Nanobody changes against a bacterial RNA methyltransferase

The target is a bacterial RNA methyltransferase, possibly a single domain of it: MAYDEGLSFRVEEILADTSAFIAKKMFGGIGYLFRGNMTCGVIQNALIVRLSQQDYQTALQKPNTRKFEMTGKEMRGWLLVDPDGTSDDNDLKNWINSALQFSATLPPK

The starting nanobody, numbered sequentially along its chain: QVQLQESGGGLVQAGGSLRLSCAASGSISSFRGMTWYRQAPGKQREWVATMRSSGTTIYASSVEGRFTLSRDNAKNTVYLQMNSLKPEDTAVYYCNLRQRGSNYWGQGTQVTVSS

Folding the sequences together gives this model.
């Protein structure tokens, strides 16, 4: 299944400038792991980021964001950001940095 | 500072062809890639195709086999050859140039495919 590989390219360039990561292709997208923890990725045309529960609730109030659901069930802490929320490079960097900050609080795997 | 200019859009009958150009001017410090997106009215912007600095090209499944990217390094221009066009390809086409630390968007060029 296809995902926005232009966006994934931008995400990878930003991650390479700030930290080591492992890219892992998945059904319908690509995920990026920092210290063994899934941190962010691209699903179809959207960026997905993993945030703290507090930051997740705040982020849902922002434009171009929506819940990520699997089998109709909300995956709390996982936020989708649609294309208008990632077109600006500073906005994209801010989302990725927020995900890295949360991931850095998790024990390495 | 980089400026992008798309051209080559227009009206074409289904089954026809168009060639879009995305010409870059200004201070290009480091080319990382060029991506085409499209947006039809009432829809979200959709990824179409990407050329990486290596020359590797990748296409959305809806256009693979019909669209081809190429680059003229001397002119800092990337081309999107669009063959076997369908009414579903009707959209404004935008180019995005990625360089280290930044990206730039063009203003878009309209492609309309009539049945």
């Amino acid at each position: 299944m296809a995902y926005d590989e232009g966006l994934s390219f931008r995400v990878e360039e930003i991650l390479a400038d700030t930290s080591a990561f492992i890219a892992k292709k998945m059904f319908g997208g690509i995920g990026y792991l920092f210290r063994g923890n899934m941190t962010c990725g691209v699903i179809q045309n959207a960026l997905i980021v993993r945030l703290s529960q507090q930051d997740y609730q705040t982020a849902l109030q922002k434009p171009n964001t929506r819940k990520f659901e699997m089998t109709g069930k909300e995956m709390r802490g996982w936020l989708l950001v649609d294309p208008d929320g990632t077109s600006d490079d500073n906005d994209l960097k801010n989302w990725i940095n927020s995900a890295l900050q949360f991931s850095a609080t998790l024990p390495p795997k | 500072q980089v400026q992008l200019q798309e051209s080559g859009g227009g009206l074409v009958q289904a089954g026809g062809s168009l060639r879009l150009s995305c010409a870059a001017s200004g201070s290009i410090s480091s080319f990382r890639g060029m991506t085409w997106y499209r947006q039809a009215p009432g829809k979200q912007r959709e990824w179409v195709a990407t050329m990486r600095s290596s020359g590797t090209t990748i296409y959305a499944s809806s256009v693979e086999g019909r669209f081809t990217l190429s680059r003229d390094n001397a002119k800092n221009t990337v081309y999107l050859q669009m063959n076997s066009l369908k009414p579903e390809d009707t959209a404004v086409y935008y180019c995005n140039l990625r360089q280290r630390g930044s990206n730039y968007w063009g203003q878009g060029t309209q492609v309309t495919v009539s049945s």

All structures and binding effects here are model predictions, and experiments might show something different.

1. What does R32K do in the binder's CDR1, where R32 lies against target F9 and forms a salt bridge with target E13? The change is predicted to impair binding, and the starting nanobody remains the working design. The variant cannot be placed on the target with confidence. Lysine keeps the charge, so arginine's longer reach and flat guanidinium group may be what this spot needs.

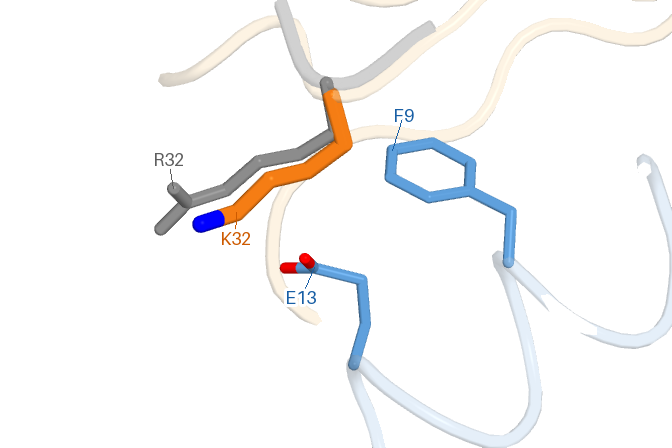
R32K is overlaid on the earlier pose near target F9 and E13, with the old side chain gray, the new one orange and target residues blue. These views use one predicted model apiece and draw its polar contacts as dashes; some don't hold up in repeat predictions, and the text doesn't count them.

2. What happens when M34V in CDR1 is paired with R98Y in CDR3? M34 has no consistent contact, while R98 touches target F9 and R10 and pairs with D89, holding its positive charge close to that of R10. Affinity is expected to be greatly enhanced, and both changes enter the working design. Y98 rests on target F9, R10 and E13, and binder R100 gains a salt bridge to target D17. Trading charge repulsion for aromatic packing is a plausible cause, although V34, still without a regular contact, could contribute indirectly.

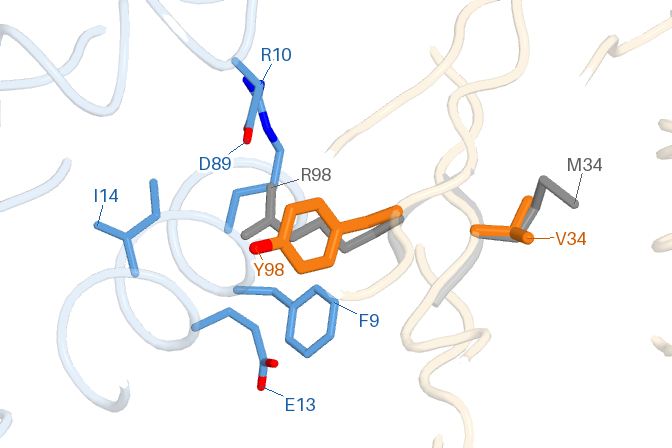
R98Y and M34V are shown with target F9, R10, E13, I14 and D89.

3. How does T35E fare, given that the binder's T35 sits against G6 in a target helix? It is predicted to impair binding severely and is dropped. No reliable pose emerges. Glutamate probably brings too much length and charge to a close fit, with the target's acidic D4 and E5 nearby.

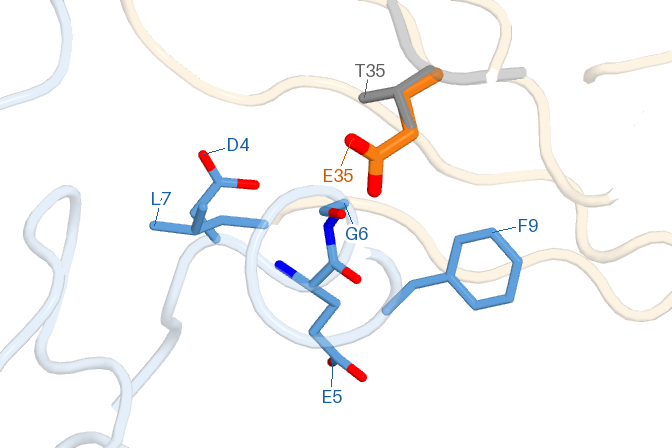
T35E is overlaid on the earlier pose beside target D4, E5, G6, L7 and F9.

4. What comes of R52K in CDR2, where arginine touches target F9 and makes a salt bridge with E12? Predicted binding is about the same, so the working design keeps R52. Lysine stays on F9 without the E12 bridge, and binder W47 picks up contact with target G6. That particular bridge appears dispensable when a long, positive side chain remains.

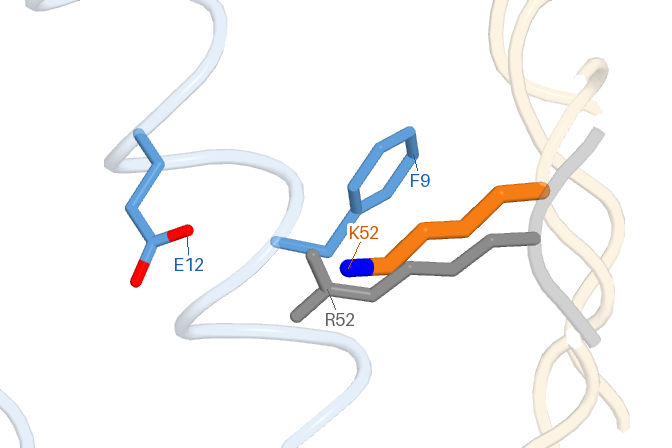
R52K is shown with target F9 and E12.

5. What is the effect of N103Y in CDR3? The binder's N103 hydrogen-bonds to the backbone of target S87 and D89 and also leans on D89. A large reduction in affinity is expected, and N103 stays. The variant has no trustworthy pose, but a bulky ring seems unlikely to reproduce the short-range bonding of a compact amide.

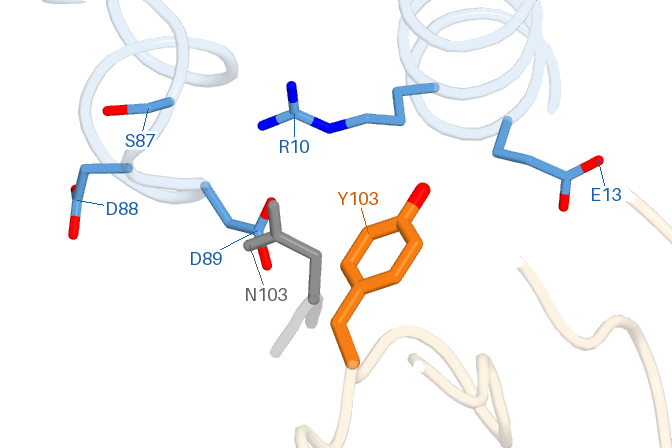
N103Y is shown with target R10, E13, S87, D88 and D89.

6. Where does I58P lead, replacing a CDR2 isoleucine that rests on target E5? It is predicted to improve binding greatly and joins the working design. Proline touches the same E5, while the salt bridge from binder R100 to target D17 disappears. These contacts do not explain the gain, though proline's rigid ring might hold the end of CDR2 in a useful shape.

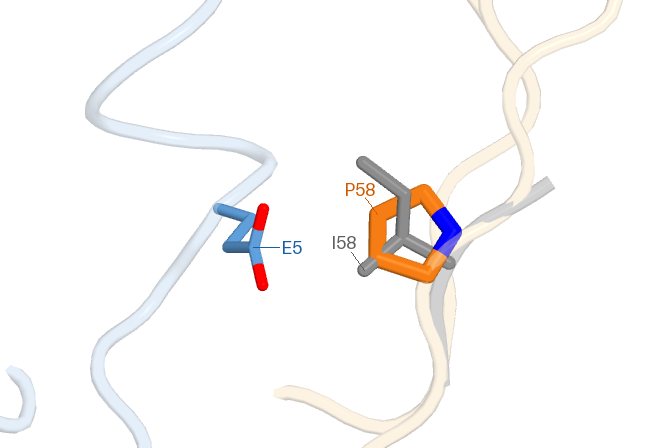
I58P is shown with target E5.

7. How does the interface respond to R52M, at the binder arginine that contacts target F9 and pairs with E12? Affinity is expected to be sharply reduced, and the change is set aside. The variant's placement is uncertain. Methionine is long and flexible like the tolerated lysine but has no charge, which suggests that a positive group matters near the target's E5 and E12.

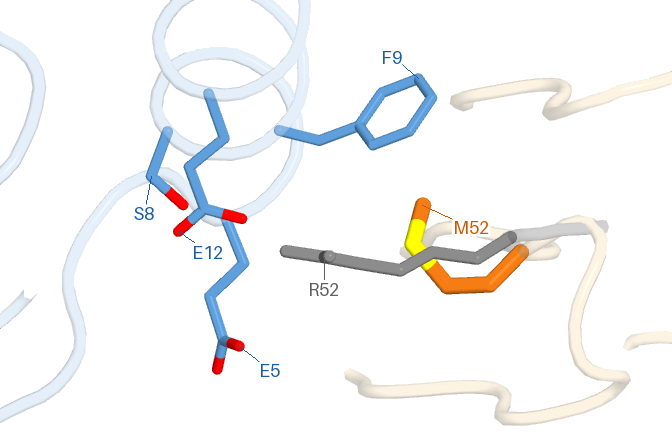
R52M is overlaid on the earlier pose near target E5, S8, F9 and E12.

8. What follows from combining T35I and S102R? Binder T35 lies on target G6, and S102 in CDR3 only grazes target D89. The pair is predicted to impair binding, so neither is kept. I35 reaches target F9 and R10 as well as G6, while R102 remains at the fringe of D89. Isoleucine may crowd the helix, or the added arginine may be unfavorable, and this variant cannot separate the two.

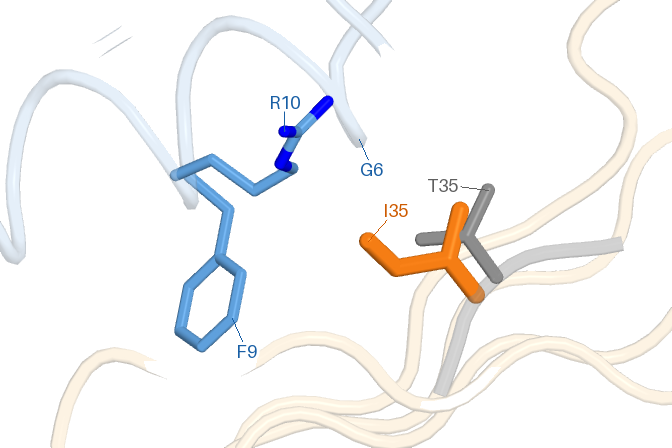
T35I is shown with target G6, F9 and R10.

9. What does N103Y do now that the working design carries P58? Here N103 hydrogen-bonds to the backbone of target S87, touches D89 and bonds to D89 through its own backbone. The change is again predicted to impair binding strongly and is discarded. Tyrosine touches target R10 and D89 and bonds to the R10 backbone, but the S87 bond is gone. Binder Y37 gains a bond to the backbone of target L7, while Y98 loses R10. The larger ring seems to disturb the existing fit more than its new contacts repay.

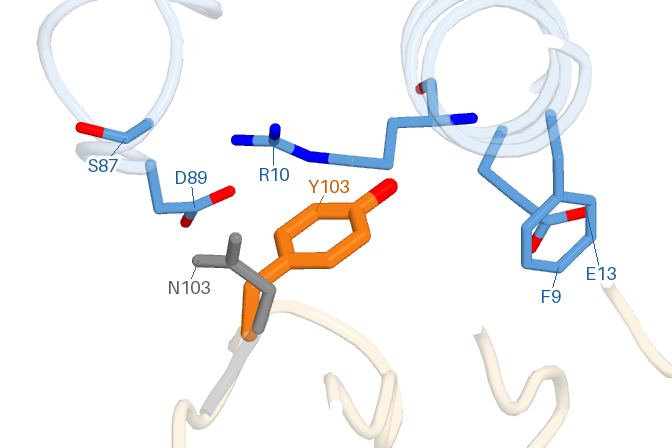
N103Y is shown with target F9, R10, E13, S87 and D89.

10. What about G101D, at a CDR3 glycine whose backbone hydrogen-bonds to target K93? Expected affinity is essentially unchanged, and the working design retains G101. Aspartate preserves the backbone bond but forms no salt bridge with the lysine. A nearby opposite charge apparently adds little unless the side chains actually meet.

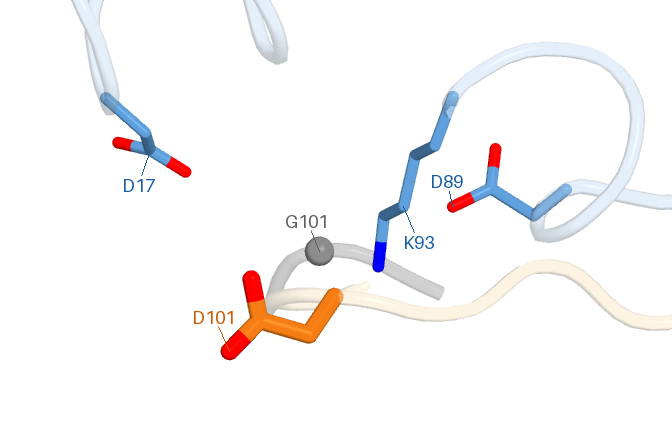
G101D is shown with target D17, D89 and K93.

11. How do R32P and G33R behave together in CDR1? R32 forms a salt bridge with target E13, and G33 just brushes target F9. The combination is expected to reduce affinity greatly and is not carried forward. The nanobody takes a different pose, in which P32 has no lasting contact and R33 pairs with target D89, bonds to the S87 backbone and approaches the like-charged R10. Losing the E13 bridge, stiffening the loop or adding bulk at 33 could each be responsible.

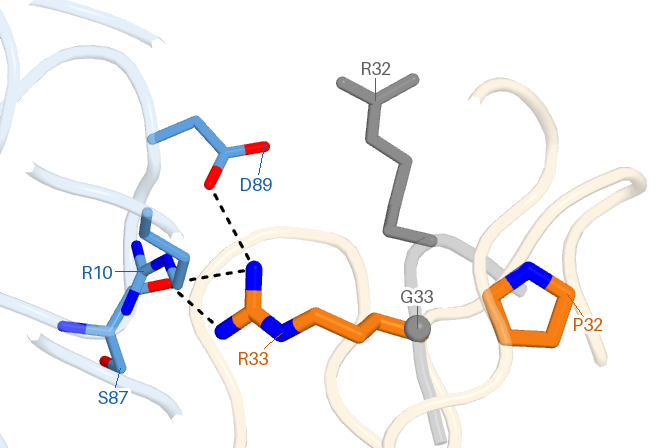
R32P and G33R are shown with target R10, S87 and D89, with the old binder overlaid on the new pose.

12. What happens if G33A accompanies R52K? Binder G33 makes only glancing contact with target F9, while R52 lies on F9 and pairs with E12. This variant is predicted to improve binding and becomes the working design. A33 settles against F9, and K52 keeps F9 while forming its salt bridge with E5. Binder R32, W47 and N103 add contacts with target E13, N45 and R10, respectively, whereas binder T35, Q44 and G101 lose their links to target G6, N45 and K93. Since R52K alone was neutral in an earlier design, alanine's methyl group may be filling a small gap, though the changes could also act jointly.

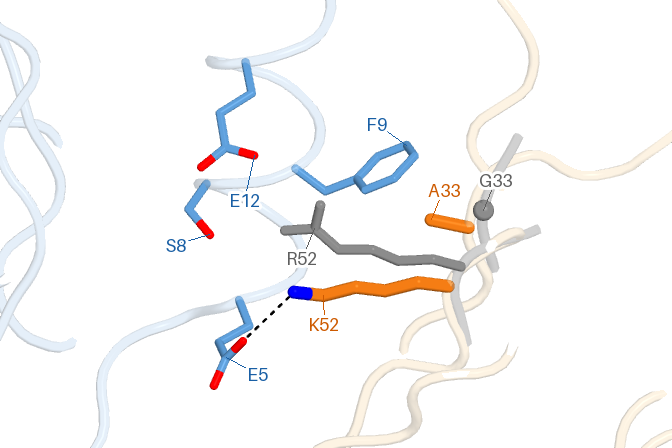
R52K and G33A are shown with target E5, S8, F9 and E12.

13. What does A33F make of the spot where the binder's alanine meets target F9? Affinity is expected to be reduced, so A33 stays. Phenylalanine spreads over target F9, R10 and E13, and binder T50 and P58 also reach F9. However, binder R32 loses F9, and W47 loses target Y3 and its backbone bond to N45. The ring probably takes more room than is available and shifts its neighbors.

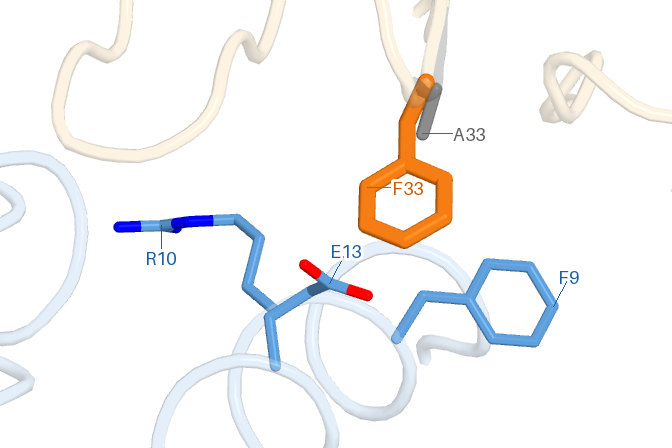
A33F is shown with target F9, R10 and E13.

14. How does Y98F compare, removing the hydroxyl from the CDR3 ring that covers target F9, R10 and E13? No real change in binding is predicted, and Y98 is retained. Phenylalanine covers the same residues. Binder T50 gains contact with target E5 and N103 bonds to target R10 and D89, while R32 packs less against E13. The ring, more than its hydroxyl, appears to do the work.

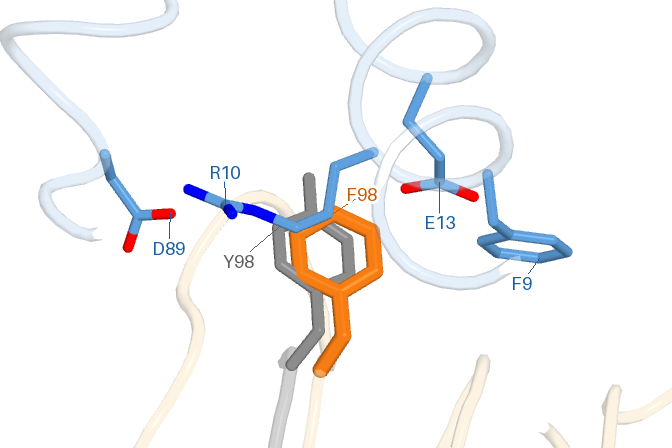
Y98F is shown with target F9, R10, E13 and D89.

15. What results from N103K, where the binder's asparagine touches target R10 and D89 and bonds to the S87 backbone? The variant is predicted to impair binding heavily and is left behind. Lysine keeps an S87 bond and touches R10, S87 and D88, but brings its charge close to R10. Binder W105 loses its own bond to S87, although R100 gains a salt bridge with target E13. As with tyrosine, extra size may disrupt the fit, here compounded by repulsion.

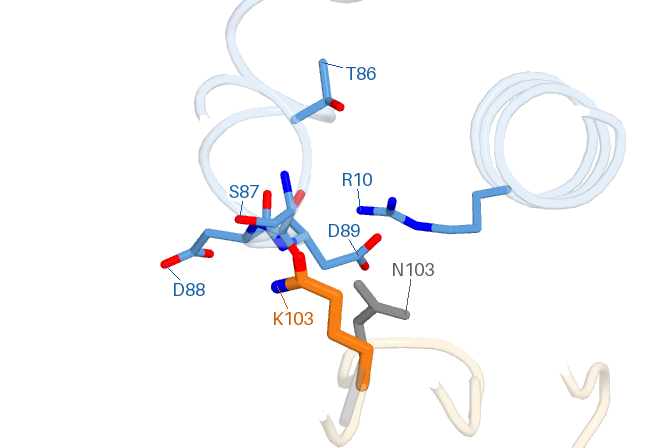
N103K is shown with target R10, T86, S87, D88 and D89.

16. What do K52A and N103F do as a pair? Binder K52 bridges to target E5 and lies on F9, while N103 contacts target R10, D89 and the S87 backbone. A steep reduction in affinity is expected, and the working design stands. No dependable pose is found. Removing the charge at 52 and enlarging 103 both echo earlier setbacks, so either or both may be at fault.

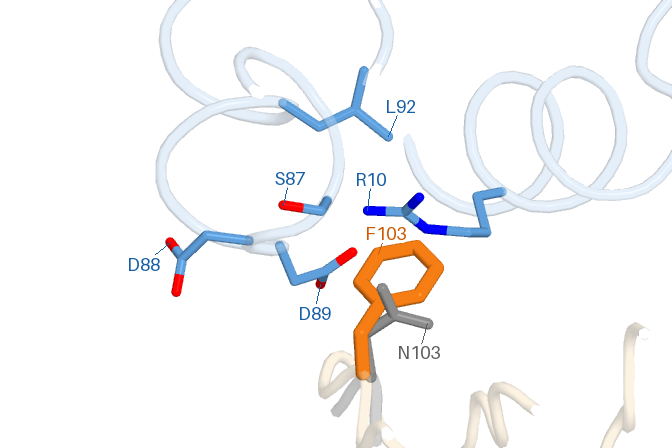
N103F is overlaid on the earlier pose near target R10, S87, D88, D89 and L92.

17. How does the nanobody fare with K52G and Y98M? K52 engages target E5 and F9, and Y98 spans target F9, R10 and E13. Together the changes are predicted to impair binding greatly, and neither is adopted. The modelled complex is too uncertain to read. Losing a positive side chain and an aromatic ring probably strips support from around F9, but methionine at 98 cannot be judged on its own.

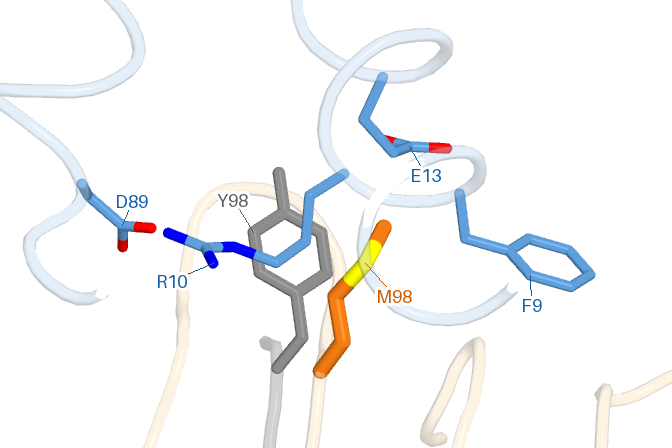
Y98M is shown with target F9, R10, E13 and D89.

18. What does Y98E bring to the binder position that packs against target F9, R10 and E13? It is expected to reduce affinity drastically, so tyrosine remains. The variant finds no convincing pose. Glutamate could in principle pair with R10, but it gives up the ring and would sit near the target's acidic E13 and D89, a likely source of repulsion.

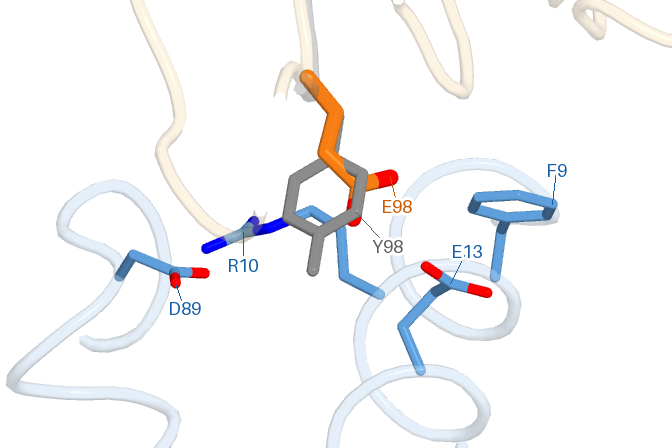
Y98E is overlaid on the earlier pose near target F9, R10, E13 and D89.

The best design overall is variant 12, which carries G33A, M34V, R52K, I58P and R98Y. It has a confidently modelled interface and is predicted to bind far better than the starting nanobody.

Its sequence is: QVQLQESGGGLVQAGGSLRLSCAASGSISSFRAVTWYRQAPGKQREWVATMKSSGTTPYASSVEGRFTLSRDNAKNTVYLQMNSLKPEDTAVYYCNLYQRGSNYWGQGTQVTVSS

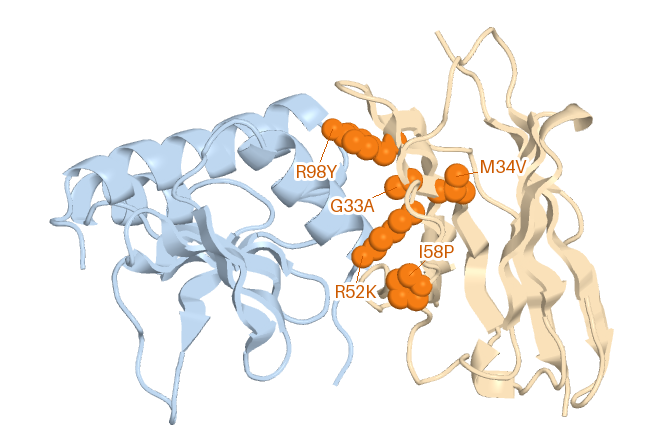
The whole final complex is shown with the target pale blue, the binder pale orange and side chains that differ from the start as orange spheres.

The predictions favor a binder that surrounds F9 on the target's N-terminal helix with side chains of suitable size. That means an aromatic ring at binder position 98, either tyrosine or phenylalanine, and a small residue such as alanine at 33. Positive charges suit the acidic flanks of this helix, with arginine at 32 for target E13 and lysine or arginine at 52 for target E5 or E12. Proline is favored at 58, beside target E5.

Along the target's S87 to D89 stretch, the predictions prefer a compact, neutral asparagine at binder position 103, which joins W105 in bonding to the S87 backbone. Framework residues complete the modelled interface, with binder Y37 and W47 around target Y3 to E5, and binder Q44 and R45 along target D82 to D84. These framework positions were never varied, so their individual importance is untested.

The predictions argue against glutamate at binder positions 35 and 98, loss of the positive charge at 52, large side chains at 33 and 103, and positive charges close to target R10. Extra contacts alone are a poor guide, since here they can come at the cost of the neighbors' fit.